# Mutating an antibody against a HicB antitoxin

The surface this antibody covers has three parts: a patch of β-strands, a helix bearing both hydrophobic and charged side chains, and the loops around them. It belongs to a HicB family antitoxin from a type II toxin-antitoxin system of Euryarchaeota.

Target sequence: MPEVLLNLKIEKLEEGGYLATSEELQGLVAQGRTIAETLEIAQDVARKLIESYQEHGDPLPFDLSETEANTKYSVKIPVGVV

Starting antibody Fv: VH: QVQLQQSGPGLVKPSGTLSLTCAVSGASITSGYYWSWVRQSPGRGLEWIGGISYSGSTNYSPSLKSRVTMSVDQPKNQFSLHLTSVTAADTAVYYCARLDNIDAYWGQGTLVTVSS VL: DIQLTQSPSSLSVSVGDRVTITCRASQAKVSYFAWYQQKPGKAPKLLLYAANNLQSGVPSRFSGSGSGTDFTLTISSLQPEDFATYYCQHWYRLFFFGGGTKVEIK

Predicted starting complex, target first:
């Protein structure tokens, strides 16, 4: 199953919680209580937007990335601690 | 199919509290994205009042936030609006809505009149 | 806070006319933008989501364009059922609606 990698901008809100947006996928707005929840919502929203674009026959607003062998990624993950 | 059904009184006295409830069917309120209240009066057009995020957090319009509270009743699959200290300026048609990224679902609307 | 300036506030037009409605956001970037149609006595109806994507069941004579601060709704050839009020909507953290554009028969 192919995956699309999207760059997200995540903002910590003054009132608490987090907001995710994407310059690559117009219409992606997601808000959650933690970074982890916000990423989960953003992933679901992105999938729905891409599916809707495809259903309507619209071109995707970004090109799919192809990963070459031995490509390395460096990512940060949110970890909940007591 | 997601459906929104509104209930609540259509007449409220000045300085009283406007209270409306939205019953959701066809989906769980906890699996929905953004549950909102929107009102419409002749002088204001459509005005977003506030909403409950997917996470259960509330966001309110800055102009109304001092008078607005919203809540979710998960067992009943409902969410509610309370607007305090009402005046004639709060007379409007009130809609509940789910406003997400690719869809919008609206309740039937409730005319609320603020009058002695 | 983002303010939306929608223009014109009303139009008097004929069936078959091309209609253009504009919406300007007060900040240079808008994360989510949509257009709604509302007929008297009815709830608003989503026409376009994510700026220029037609909702299911919306005729192809409707189109949207724009990015950044300036957004446009176009009806290429107005039909009798298109007489309505149109609203733009922005969403980032909060939801904002434009003031509306009433499209009336000439």
């Amino acid at each position: 199953m192919p995956e699309v990698l999207l760059n997200l901008k995540i903002e910590k809100l003054e009132e608490g919680g987090y907001l995710a947006t994407s310059e690559e996928l117009q219409g992606l707005v997601a808000q959650g209580r933690t970074i982890a929840e916000t990423l989960e919502i953003a992933q679901d929203v992105a999938r729905k937007l891409i599916e809707s674009y495809q259903e309507h026959g619209d071109p995707l607003p970004f090109d799919l990335s192809e990963t070459e062998a031995n490509t390395k990624y460096s990512v940060k993950i949110p970890v909940g601690v007591v | 199919q997601v459906q929104l059904q509104q209930s609540g009184p259509g007449l409220v006295k000045p300085s009283g509290t406007l209270s409306l409830t939205c019953a959701v069917s066809g989906a769980s309120i906890t699996s929905g994205y953004y549950w909102s209240w929107v009102r419409q009066s002749p002088g204001r057009g459509l005005e977003w009042i506030g909403g409950i995020s997917y996470s259960g957090s509330t966001n309110y319009s800055p102009s109304l936030k001092s008078r607005v509270t919203m809540s979710v009743d998960q067992p009943k699959n409902q969410f509610s609006l309370h607007l305090t200290s009402v005046t004639a300026a709060d007379t409007a048609v009130y809609y509940c809505a789910r406003l997400d990224n690719i869809d919008a679902y609206w309740g039937q609307g409730t005319l609320v009149t603020v009058s002695s | 806070d983002i303010q939306l300036t929608q223009s014109p506030s009303s139009l008097s037009v004929s069936v078959g006319d091309r209609v253009t409605i504009t919406c300007r956001a007060s900040q240079a970037k808008v994360s989510y933008f949509a257009w709604y149609q509302q007929k008297p006595g009815k709830a608003p109806k989503l026409l376009l989501y994510a700026a220029n994507n037609l909702q299911s069941g919306v005729p192809s004579r409707f189109s949207g364009s724009g990015s950044g601060t300036d957004f446009t709704l176009t009806i290429s050839s107005l039909q009798p059922e298109d007489f309505a009020t149109y609203y733009c909507q922005h969403w980032y953290r909060l939801f904002f609606f434009g003031g509306g554009t009433k499209v009336e028969i000439k």

HC and LC mark the antibody's heavy and light chains, each numbered sequentially; residues without a chain label are the target's. All structures and binding effects here are computed, not measured. Each mutant is compared with its parent, the best design so far.

Mutant 1. LC Trp91 rests against Val29 on a target strand. Does LC W91N favour or disfavour binding? Prediction: it strongly disfavours binding. No reliable pose emerges, probably because a small, polar asparagine cannot cover valine as the indole ring does.

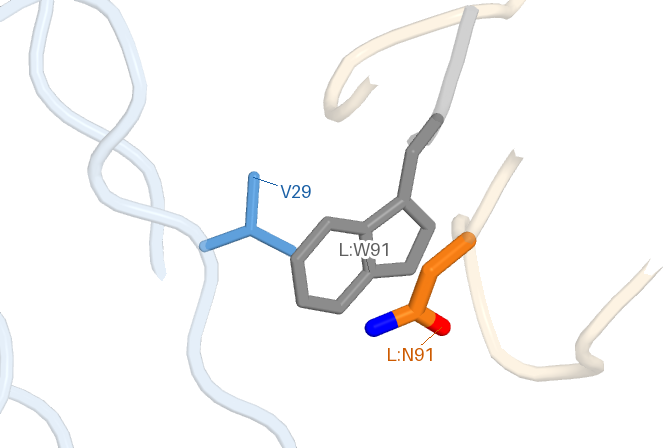
LC W91N near Val29, with the old side chain gray, the new one orange and target residues blue. The close-ups each come from a single predicted structure, whose polar contacts are dashed; the discussion ignores those that don't recur across predictions.

Mutant 2. HC Tyr34 hydrogen-bonds to the Gln31 backbone, while LC Arg93 touches Leu13 and forms a salt bridge with Glu15. Would HC Y34R with LC R93T improve on the parent? Prediction: no, a large setback. The complex becomes uncertain. Losing either polar contact could be responsible.

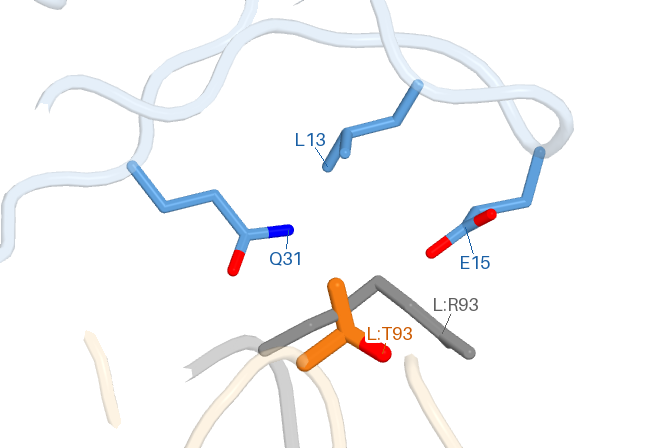
LC R93T near Leu13, Glu15 and Gln31.

Mutant 3. LC Ser31 only grazes Thr21, Gly27 and Val29. Is binding weaker or stronger with LC S31T? Prediction: neither, so the parent stays. Threonine packs against Thr21, but its extra methyl group seems to add little.

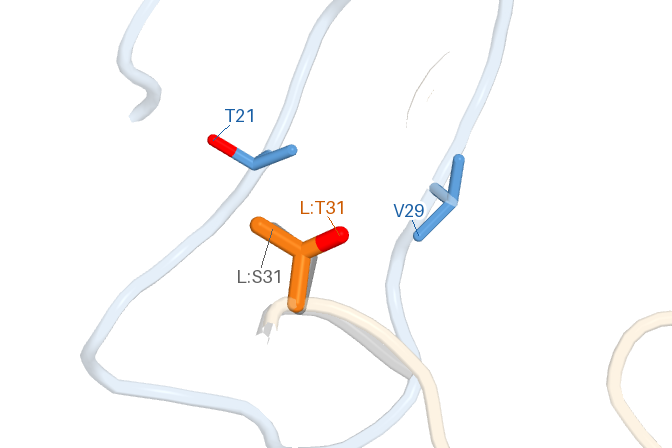
LC S31T near Thr21 and Val29.

Mutant 4. HC Asn101 hydrogen-bonds to the backbone of Gly27 and Val29 and lies against Val45. Does HC N101K help or hinder binding? Prediction: it hinders binding. The antibody has no dependable placement. A long, charged lysine is probably a poor substitute for a short amide between backbone and helix.

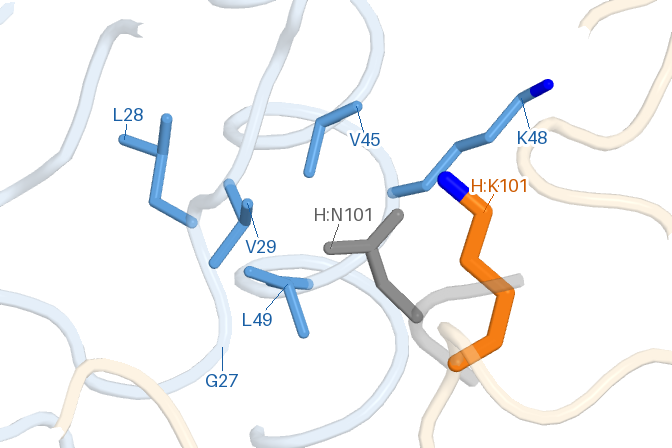
HC N101K near Gly27, Val29, Val45 and Lys48.

Mutant 5. LC Tyr32 lies over Gly27 in a target loop. Would LC Y32I be an upgrade? Prediction: no, a major step back, with no convincing pose. Glycine leaves its backbone exposed, which a flat ring may cover better than a branched side chain.

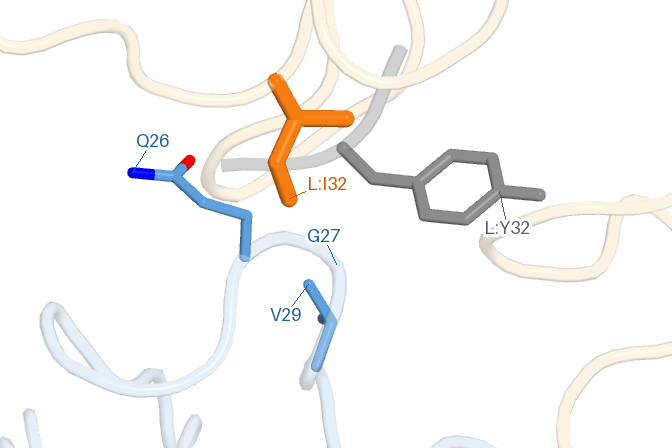
LC Y32I near Gln26, Gly27 and Val29.

Mutant 6. HC Ile102 meets Leu49 and Ser52 on the helix; LC Tyr92 hydrogen-bonds to Glu11 and covers Leu19 and Thr21. Weaker or stronger with HC I102L and LC Y92V? Prediction: much weaker. The binding arrangement is unresolved. Valine cannot keep the bond to Glu11, though leucine's different branching may also matter.

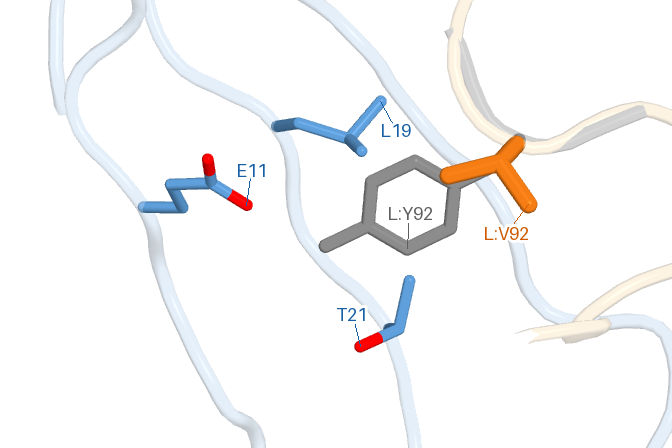
LC Y92V near Glu11, Leu19 and Thr21, overlaid on the parent's pose.

Mutant 7. HC Ser55 brushes Arg33 and Glu37, and LC Tyr32 covers Gly27. Does pairing HC S55D with LC Y32I favour binding? Prediction: it heavily disfavours binding, leaving no trustworthy pose. LC Y32I does this alone, so we learn little about the aspartate.

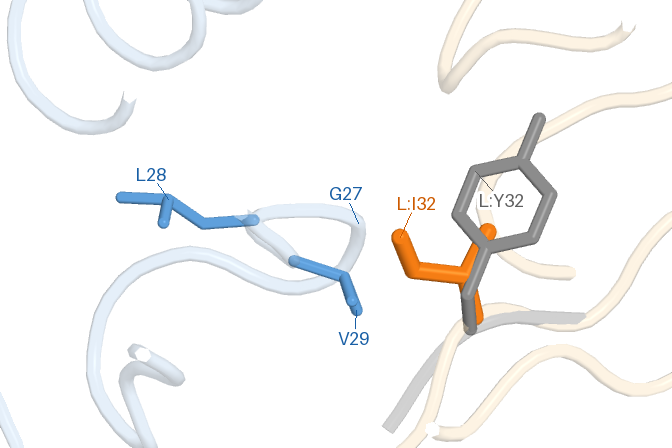
LC Y32I near Gly27, Leu28 and Val29, overlaid on the parent's pose.

Mutant 8. HC Tyr34 bonds to the Gln31 backbone, and HC Ser55 sits loosely by Arg33 and Glu37. Would HC Y34T with HC S55D make a better binder? Prediction: no, a far poorer one. Its position on the target is unclear. Threonine is probably too short to reach Gln31, and aspartate might repel Glu37.

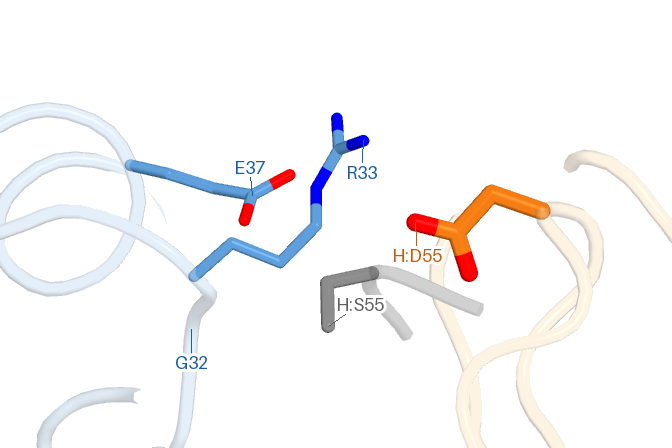
HC S55D near Gly32, Arg33 and Glu37, overlaid on the parent's pose.

Mutant 9. HC Ser55 skims Arg33 and Glu37, while HC Ile102 contacts Leu49 and Ser52. Weaker or stronger with HC S55M and HC I102V? Prediction: stronger, and this becomes the parent. Methionine still makes only glancing contact, but valine keeps both helix partners and adds Lys48. LC Tyr32 also gains Val29, and LC Asn52 hydrogen-bonds to Gln26. The smaller valine may let the antibody settle closer, although neither mutation is tested alone.

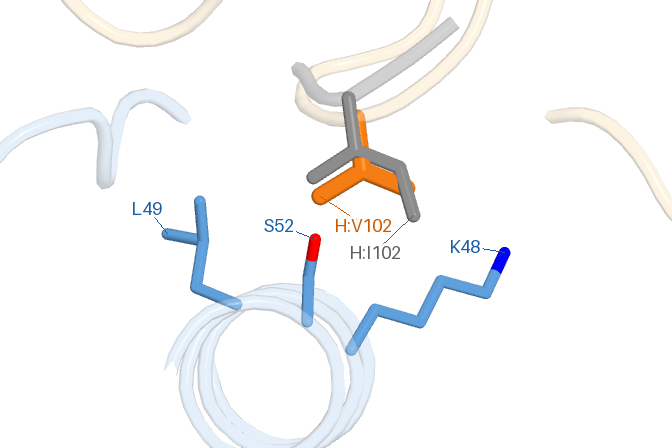
HC I102V near Lys48, Leu49 and Ser52.

Mutant 10. LC Ala50 sits against Gln26 and makes a backbone hydrogen bond to it; LC Leu54 hardly reaches His56. Do LC A50K and LC L54I help or hurt binding? Prediction: they hurt it badly. No credible pose remains, perhaps because lysine overfills the space that alanine occupies.

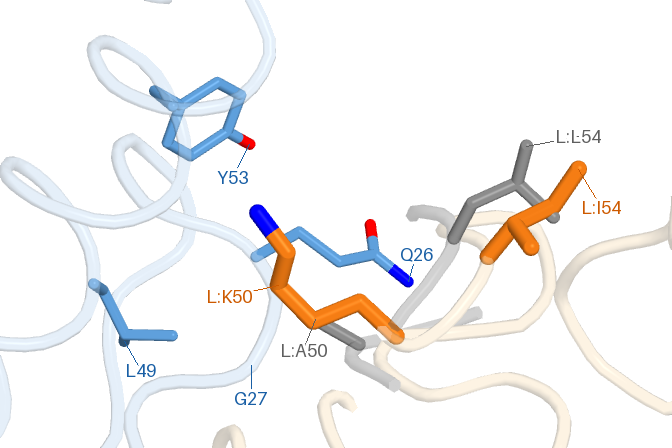
LC A50K and LC L54I with Gln26, Gly27, Leu49 and Tyr53.

Mutant 11. HC Asn101 bonds to the Gly27 and Val29 backbone, and LC Asn52 to Gln26. Would HC N101D with LC N52L improve on the parent? Prediction: no, a setback. Aspartate keeps the Val29 bond and touches Val45 and Leu49 but loses the Gly27 bond, while leucine finds no steady partner. Other contacts shift both ways. Likely costs include the lost hydrogen bonds and a charge placed among hydrophobic residues.

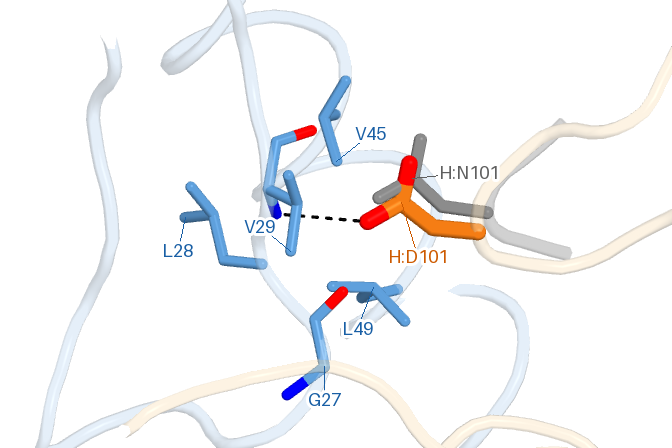
HC N101D near Gly27, Val29, Val45 and Leu49.

Mutant 12. HC Tyr34 bonds to the Gln31 backbone, and LC Trp91 covers Val29. Weaker or stronger with HC Y34W and LC W91R? Prediction: far weaker, without a well-defined complex. Tryptophan lacks tyrosine's hydroxyl, and arginine brings charge to a hydrophobic contact; either could explain it.

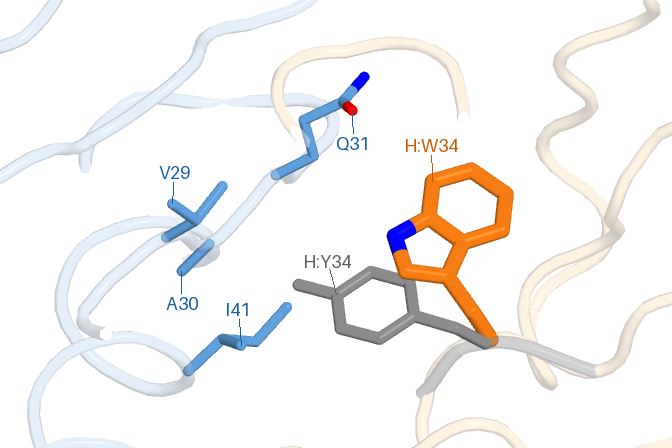
HC Y34W near Val29, Ala30, Gln31 and Ile41, overlaid on the parent's pose.

Mutant 13. LC Tyr32 now spans Gly27 and Val29. Does LC Y32L favour or disfavour binding? Prediction: it sharply disfavours binding. As with isoleucine, no reliable pose appears, suggesting that hydrophobicity alone cannot replace the tyrosine.

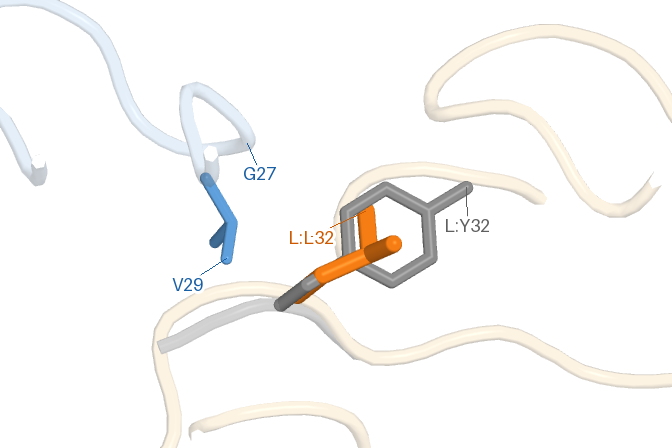
LC Y32L near Gly27 and Val29.

Mutant 14. HC Met55 grazes Arg33 and Glu37, and HC Ser57 leans on Arg33. Would HC M55S with HC S57I be an upgrade? Prediction: yes, an improvement, and the new parent. The restored serine makes only light contacts, whereas isoleucine lies along Gln31, Gly32 and Arg33. HC Asn59 gains a hydrogen bond to Gln31, LC Tyr32 loses Val29, and LC contacts around Gln26 rearrange. Broader coverage of the strand is a plausible source of the gain.

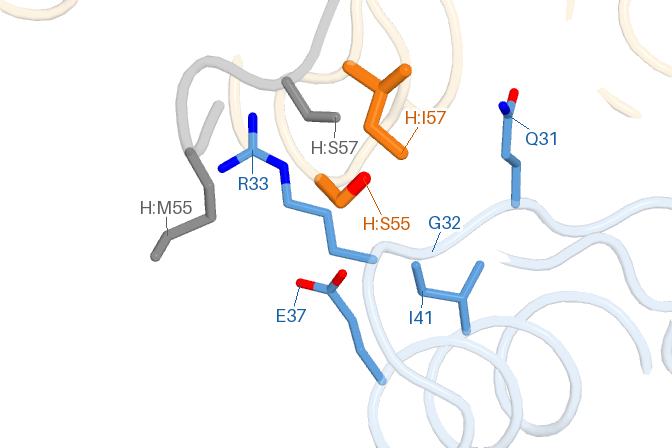
HC S57I and HC M55S near Gln31, Gly32, Arg33, Glu37 and Ile41.

Mutant 15. LC Tyr92 hydrogen-bonds to Glu11 and packs against it, Leu19 and Thr21. Weaker or stronger with LC Y92R? Prediction: stronger, so it is carried forward. Arginine forms a salt bridge with Glu11 and keeps Leu19, while LC Tyr32 regains Val29. With LC Arg93 already paired to Glu15, matching this acidic patch seems to outweigh the contacts lost at Thr21, Glu23 and Gln26.

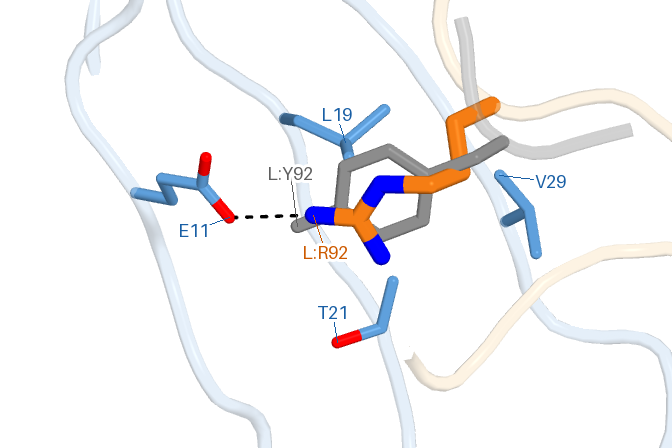
LC Y92R near Glu11, Leu19, Thr21 and Val29.

Mutant 16. HC Tyr33 covers Ile41, Asp44 and Val45 and hydrogen-bonds to Asp44; LC Asn53 touches Tyr53. Do HC Y33L and LC N53R favour or disfavour binding? Prediction: they do neither, and the parent stays. Leucine retains only Ile41. Arginine keeps Tyr53 and adds hydrogen bonds to Ser52 and a salt bridge with Asp58, but LC Tyr49 loses its bond to His56. Gains and losses may cancel.

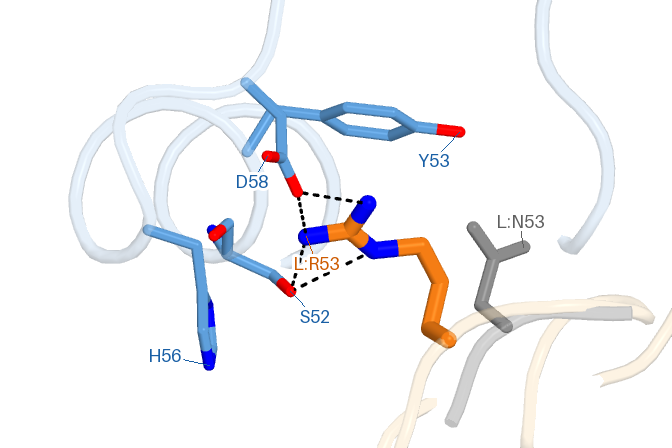
LC N53R near Ser52, Tyr53, His56 and Asp58.

The best design is mutant 15, carrying HC S57I, HC I102V and LC Y92R. It is predicted to bind far better than the starting antibody, with moderate confidence in the modelled interface.

Final sequence: VH: QVQLQQSGPGLVKPSGTLSLTCAVSGASITSGYYWSWVRQSPGRGLEWIGGISYSGITNYSPSLKSRVTMSVDQPKNQFSLHLTSVTAADTAVYYCARLDNVDAYWGQGTLVTVSS VL: DIQLTQSPSSLSVSVGDRVTITCRASQAKVSYFAWYQQKPGKAPKLLLYAANNLQSGVPSRFSGSGSGTDFTLTISSLQPEDFATYYCQHWRRLFFFGGGTKVEIK

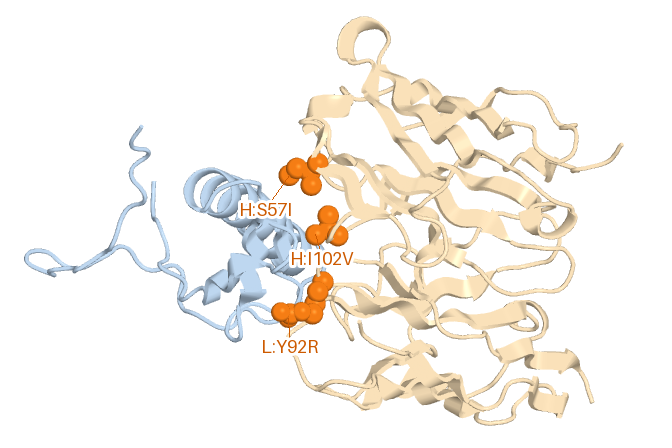
The final complex, with the target pale blue, the antibody pale orange and the mutated side chains as orange spheres.

What does this target want from a binder? At the centre, the predictions favour aromatic rings over Gly27 and Val29, supplied by LC Tyr32 and LC Trp91, and the neutral amide of HC Asn101 against the backbone. Along the helix they favour compact HC Val102, with HC Tyr33 and framework residue LC Tyr49 adding packing and hydrogen bonds. At the edges they favour hydrophobic HC Ile57 beside Gly32 and Arg33, and LC Arg92 and LC Arg93 facing Glu11 and Glu15. Of the three retained mutations, only LC Y92R is tested alone.

The predictions argue against giving up the central rings or putting a charge at HC position 101. More tentatively, since these mutations come only in pairs, they also discourage replacing HC Tyr34 or crowding LC Ala50's place with a long, charged side chain.